Interviewer: What is the target?

Designer: A PqqD family protein from a Bdellovibrionales bacterium, possibly just one domain of it. The binder is a nanobody.

Interviewer: The target sequence is: MWKQHKDVVTQENKEGAFLLHMQTGVYFGLDEVGKIIWSQLKNSCNTKDIYEFIASSYNIPIHQAKSDTLEFIQHLQENELIVEEL

The starting nanobody is: QVQLQESGGGLVQAGGSLRLTCALSERNSSIIVLGWFRQPPGKEREFVASLLLSDGVTHYTDSVKGRFTISRDNAENTLYLQMNSLKTEDTAVYYCAAYRQRPGTRKVTVDYWGQGTQVTVSS

Predicted complex (target, then binder):
């Protein structure tokens, strides 16, 4: 289960959004799909629900949505942009 | 190659003010954020403030909100940090930083650092 880190703010532009961790100073870019995943993490969410939503919303194979979502979640975690909730 | 040079540091009494200046030798189109970091004595370098070049939105670490202001002058290619109501815990080497967005990555990291300018706040 993953949730947005409390110290992360979102800045949005025409092409996507940037996340800023206000303690570490890390900026992280979001494309259109990344914005959708990020919005799902506003409340505690498991990765399966996220990639099933992505697969349905974009009409893509579930295995591709899963692979892309897991890689993205790993990058968010590595940059302390999300926290694990039980 | 972008070079950053800080100036305006020095010794100041608590409650005082300083204005730091950072001159950029040029602006690279891949630079999308300018910022300030600081390294207190015996500590790791920490984030202070940032300015997103596309829309001018600013962010501050909690310990400096309401006291510090980041700004820039596009015509002179210069970044500023106005530091008011200084406290002894603000004592640090202050670094100007430029964040570069590289193709093929989502992470936007500091690629260019200044040499640093010392700020010392005495009680």
């Amino acid at each position: 289960m993953w949730k947005q880190h409390k110290d992360v703010v979102t800045q949005e532009n025409k092409e996507g959004a940037f996340l800023l961790h206000m303690q570490t100073g890390v900026y992280f870019g979001l494309d259109e799909v990344g914005k959708i995943i990020w919005s799902q993490l506003k409340n505690s969410c498991n990765t399966k629900d996220i990639y099933e939503f992505i697969a349905s919303s974009y009409n893509i194979p579930i295995h591709q949505a899963k692979s892309d979502t897991l890689e993205f979640i790993q990058h968010l975690q590595e940059n302390e942009l999300i926290v694990e909730e039980l | 190659q972008v070079q950053l040079q800080e100036s305006g540091g020095g010794l100041v009494q608590a409650g005082g003010s300083l204005r730091l200046t950072c001159a950029l030798s040029e602006r690279n189109s891949s630079i999308i954020v300018l910022g300030w970091f600081r390294q207190p004595p015996g500590k790791e370098r920490e984030f202070v403030a940032s300015l997103l070049l596309s829309d001018g939105v600013t962010h501050y670490t909690d310990s400096v909100k309401g006291r510090f202001t980041i700004s820039r002058d596009n015509a002179e290619n210069t970044l500023y940090l106005q530091m008011n109501s200084l406290k002894t815990e603000d004592t640090a080497v202050y670094y100007c930083a430029a964040y570069r967005q590289r193709p093929g990555t989502r992470k936007v990291t500091v690629d260019y650092w200044g040499q640093g300018t010392q700020v010392t706040v005495s009680s």

Where do they meet?

Designer: On target strands carrying Q11, F18, L20 and G25 through L30, beside helical residues F72, H75, L76 and N79. Numbering is sequential along each chain, with no antibody scheme. All structures and binding effects here are computed, not measured.

Interviewer: The first trial is V33P. True or false: it and the starting design, our incumbent, are predicted to bind about equally.

Designer: False; predicted binding is far worse. Binder V33, in CDR1, rests against target Y27, while the variant has no reliable pose. Proline lacks a backbone NH and restricts the chain, which may distort that support.

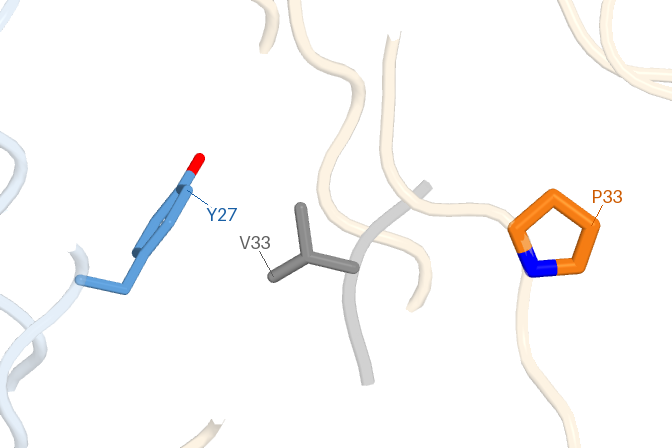
V33P overlaid on the earlier pose by target Y27, with the old side chain gray, the new one orange and target residues blue. Each close-up shows one of several predicted models, with close polar atoms joined by dashes; only those that persist from model to model count as bonds in the text.

Interviewer: Do L52I and Y99I together leave predicted affinity intact?

Designer: No, it drops sharply, and the docking becomes uncertain. In the incumbent, CDR2's L52 touches target Q11, while CDR3's Y99 lies against target G25 and Y27 and hydrogen bonds to the G25 backbone. Isoleucine's side chain cannot make that bond, though either edit could be responsible.

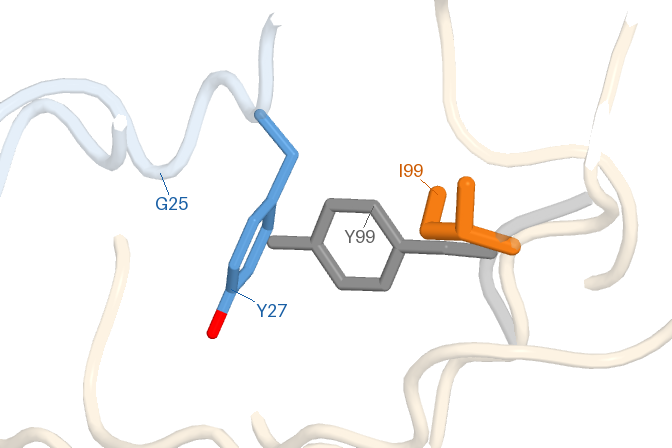
Y99I overlaid on the earlier pose, with target G25 and Y27.

Interviewer: What do S50D and R106D do to complex formation?

Designer: It is predicted to be strongly disfavoured. Binder S50, in CDR2, hydrogen bonds to target Y27. R106, in CDR3, leans on target F28 and F72 and pairs backbones with G29. No dependable pose emerges for the variant. Burying carboxylates near aromatic rings is plausibly costly, but the two effects cannot be separated.

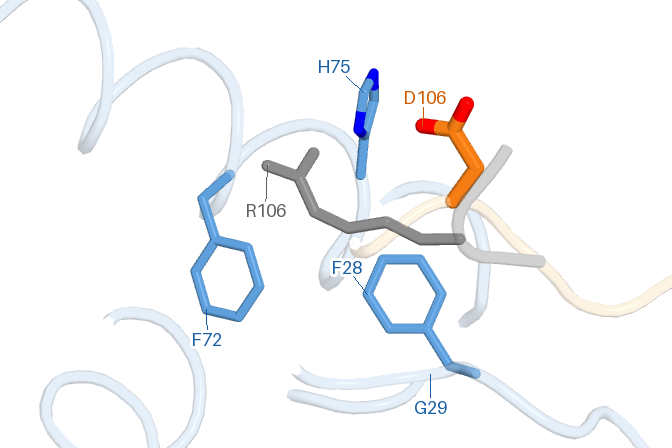
R106D with target F28, G29, F72 and H75.

Interviewer: How do S50W and V57N affect the computed favourability of binding?

Designer: It goes down a long way, leaving no trustworthy arrangement. Tryptophan may be too bulky for the serine's place against target Y27. Asparagine also puts a polar group where CDR2's V57 meets target Q11, so the cause is ambiguous.

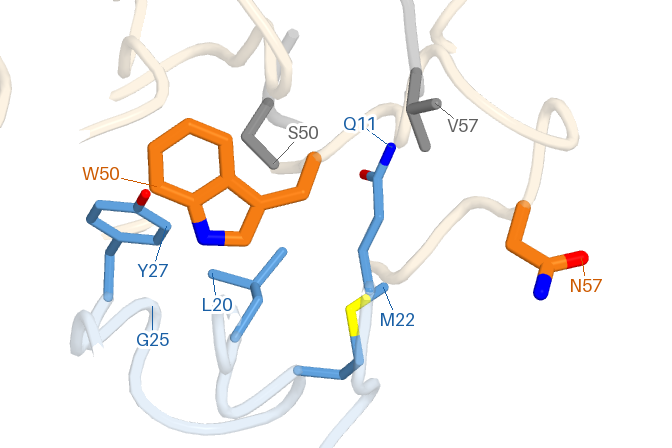
S50W and V57N with target Q11, L20, M22, G25 and Y27.

Interviewer: Do V33L and Y99R change the predicted hold on the target?

Designer: Yes, the modelled hold is greatly reduced. Both original residues touch target Y27, and the variant has no clear placement. Leucine branches differently from valine, and arginine swaps a flat ring for a flexible, charged chain. Either might spoil the fit.

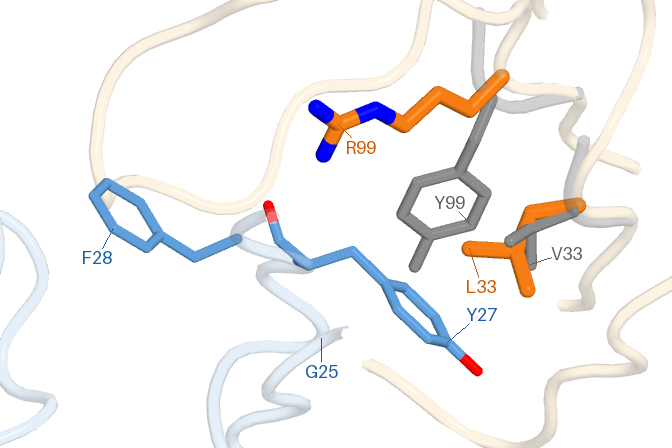
Y99R and V33L overlaid on the earlier pose, with target G25, Y27 and F28.

Interviewer: With V57Q and V108I, would the binder hold more firmly or less?

Designer: Less firmly, by prediction. V57 touches target Q11, while CDR3's V108 contacts target F18 and Y27 and bonds backbone to backbone with Y27. Both replacements are larger, but without a credible pose I cannot say which matters.

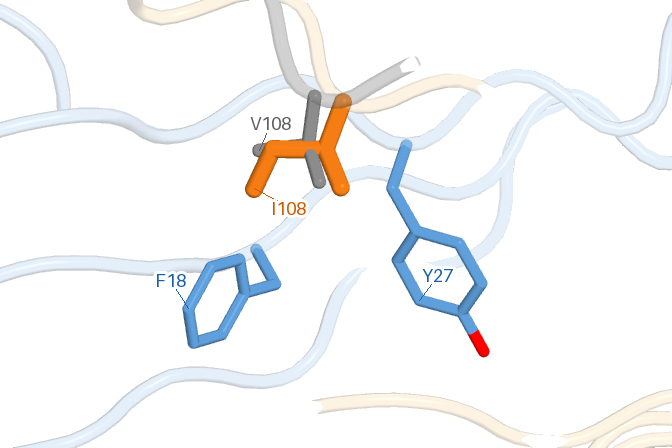
V108I with target F18 and Y27.

Interviewer: True or false: S50I alone is predicted to bind about as well as the incumbent.

Designer: False; it is predicted to bind far worse, with no settled pose. This isolates binder position 50. Isoleucine removes the hydroxyl and adds branched bulk, so the serine's bond to target Y27, its small size, or both probably matter.

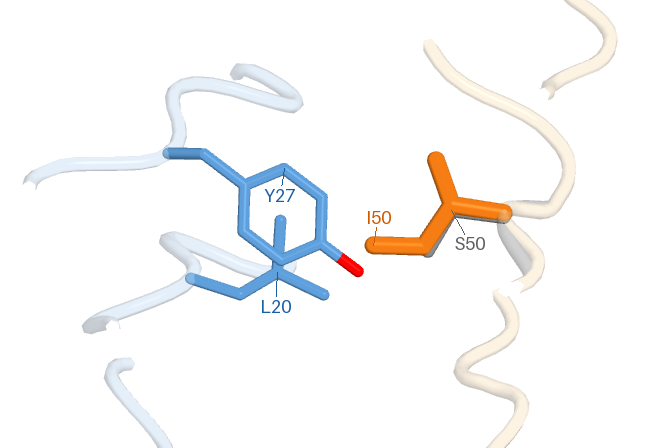
S50I overlaid on the earlier pose, with target L20 and Y27.

Interviewer: Does Y99L leave predicted affinity intact?

Designer: No, it falls steeply, and the binder's placement is unresolved. Leucine stays hydrophobic but offers neither a ring to lie over target G25 and Y27 nor a hydroxyl for the G25 backbone. Glycine has no side chain, leaving a flat surface that likely suits tyrosine.

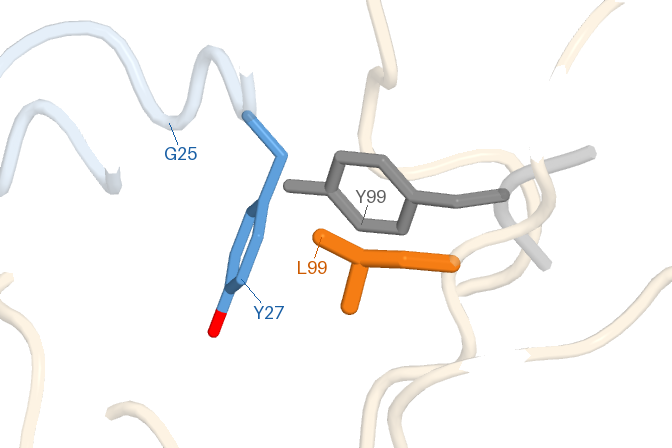
Y99L with target G25 and Y27.

Interviewer: What does S50R do to complex formation?

Designer: It is predicted to be heavily disfavoured, without a convincing pose. Arginine can donate hydrogen bonds, yet it does not substitute for serine against target Y27. Every replacement tried here is larger than serine, which suggests that room is limited.

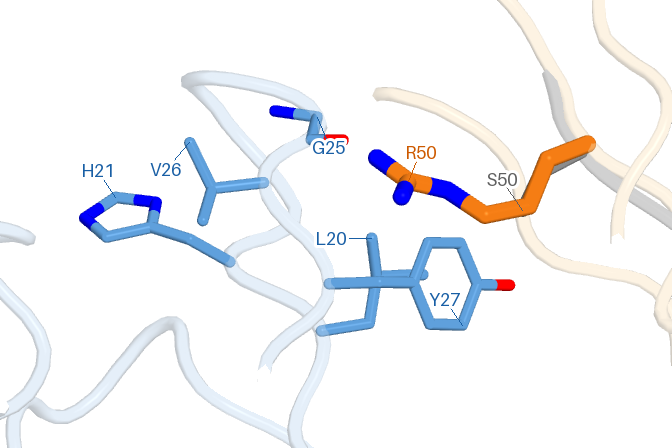
S50R with target L20, H21, G25, V26 and Y27.

Interviewer: How do V33A and L52I affect the computed favourability of binding?

Designer: It goes down. Alanine offers less surface to target Y27 than valine, and isoleucine moves the branch point of the residue touching target Q11. The variant's geometry is too uncertain to tell these possible costs apart.

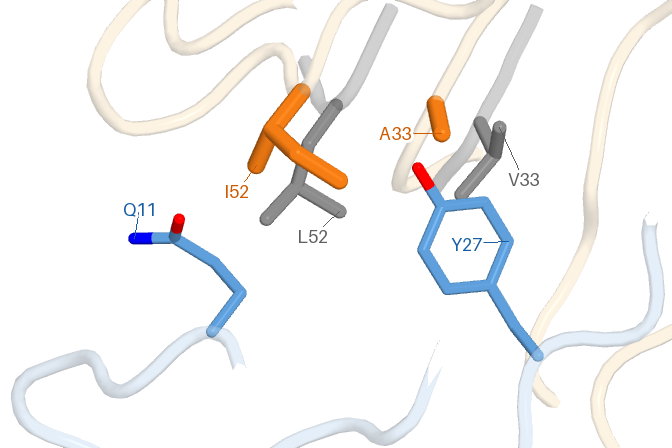
L52I and V33A with target Q11 and Y27.

Interviewer: Do V33I and K107L change the predicted hold?

Designer: Yes, the modelled hold becomes firmer, and both edits are carried forward. I33 keeps the contact with target Y27. In CDR3, K107 touches target V26 and N79 and hydrogen bonds to N79; L107 gives up that bond and sits against F28 and N79. Binder L52 also gains target Y27, while binder H59 loses target V9. Extra hydrophobic packing may help, but neither edit is isolated.

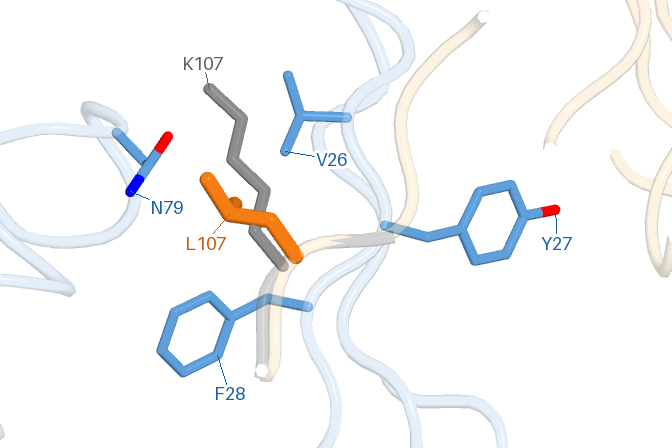
K107L with target V26, Y27, F28 and N79.

Interviewer: With R106F and L107K on this new incumbent, would the binder hold more firmly or less?

Designer: More firmly, by prediction, so this variant takes over. F106 keeps the arginine's contact with target F28 and backbone bond to G29, and exchanges F72 for L30, H75 and L81. That largely nonpolar pocket plausibly suits an uncharged ring. The restored K107 lies on target V26 and F28 instead of F28 and N79, and binder H59 regains target V9. The gain belongs to the pair.

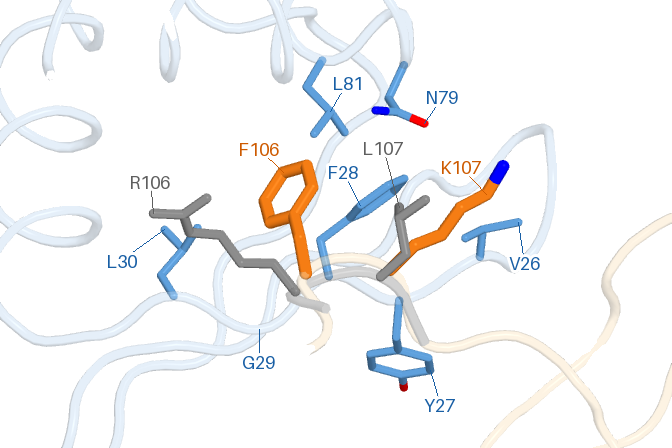
R106F and L107K with target V26, Y27, F28, G29, L30, N79 and L81.

Interviewer: True or false: V108I alone is predicted to bind about as well as the incumbent.

Designer: False; it is predicted to bind better, and becomes the incumbent. In this background V108 touches only target Y27. Isoleucine keeps that contact and the backbone bond, and its extra carbon reaches target F18, probably filling a gap. The earlier loss with V108I may therefore reflect its partner V57Q, or the different background.

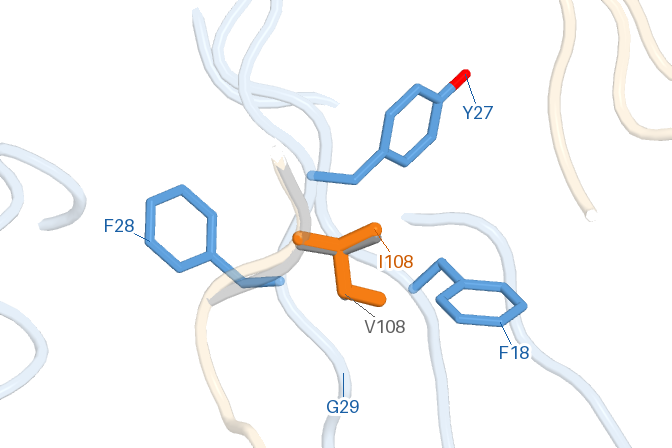
V108I with target F18, Y27, F28 and G29.

Interviewer: Does the reversion I33V leave predicted affinity intact?

Designer: Yes, it is about the same, and the incumbent keeps I33. Both side chains meet target Y27. With valine, binder L52 loses its contact with Y27 and binder H59 its hydrogen bond to it, at no evident cost. Either beta-branched residue seems adequate here.

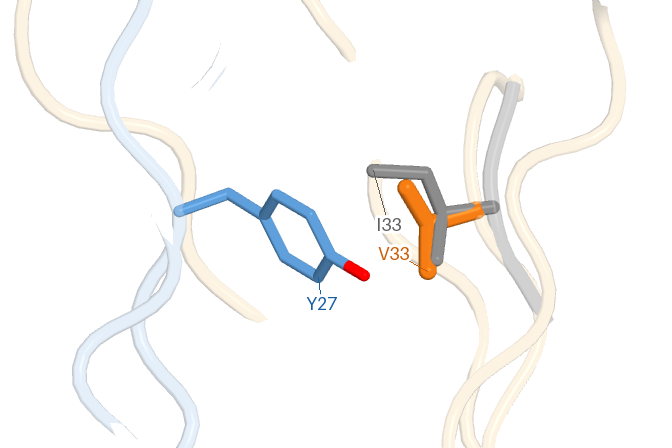
I33V with target Y27.

Interviewer: What does F106Y do to complex formation?

Designer: It is predicted to be strongly disfavoured. The incumbent's F106 nestles among target F28, L30, H75, L76 and L81. Tyrosine keeps F28, H75 and the G29 backbone bond, but loses all three leucines. It gains a hydrogen bond to H75, and binder K107 gains one to target N79. The hydroxyl apparently keeps the ring out of the greasy pocket, and the new bonds do not compensate.

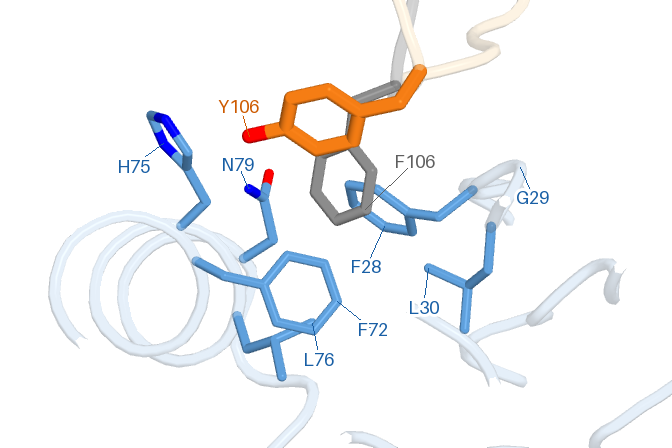
F106Y with target F28, G29, L30, F72, H75, L76 and N79.

Interviewer: How do L52P and Y99R affect the computed favourability of binding?

Designer: It drops a great deal. L52 and Y99 both rest on target Y27, and Y99 also bonds to target G25; neither replacement keeps a lasting contact. The binder shifts, with framework F37 leaving target G25 and framework F47 leaving target L20 and M22. This fits the other losses on replacing Y99, though proline may also distort CDR2.

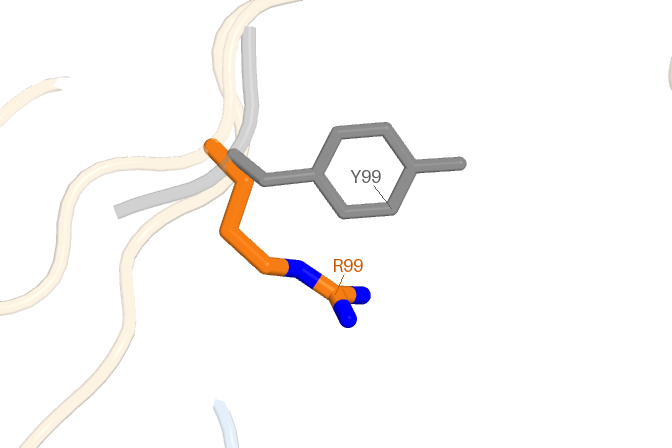
Y99R with the old binder overlaid on the new pose, and no target residue close enough to draw.

Interviewer: Which design is best overall?

Designer: The one carrying V33I, R106F and V108I. It is predicted to bind far better than the start, with a confidently modelled interface.

Its sequence is: QVQLQESGGGLVQAGGSLRLTCALSERNSSIIILGWFRQPPGKEREFVASLLLSDGVTHYTDSVKGRFTISRDNAENTLYLQMNSLKTEDTAVYYCAAYRQRPGTFKITVDYWGQGTQVTVSS

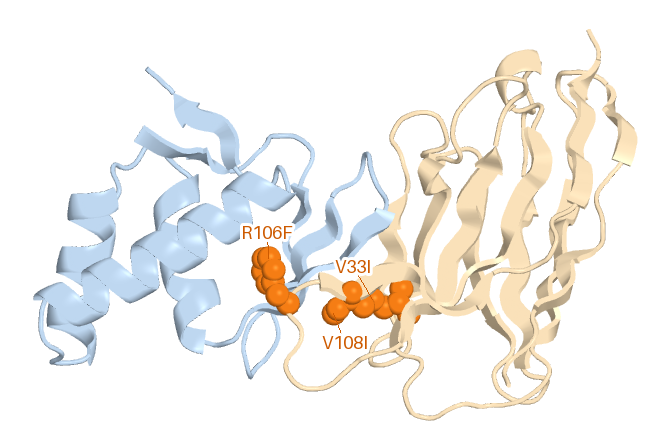
The final complex, with the target pale blue, the binder pale orange and the side chains that differ from the start as orange spheres.

Interviewer: So what does this target want from a binder?

Designer: The predictions favor close packing around target Y27: a small serine at binder position 50, valine or isoleucine at 33, and tyrosine at 99 to cover and hydrogen bond to target G25. They favor a CDR3 that pairs its backbone with target Y27 and G29, with phenylalanine at 106 in the leucine-lined pocket and isoleucine at 108 reaching target F18. Binder position 107 appears to accept lysine or leucine.

They argue against bulk at binder position 50, proline at 33, losing the tyrosine at 99, and adding a hydroxyl to the ring at 106. An extra hydrogen bond is not expected to repay lost hydrophobic packing in that pocket.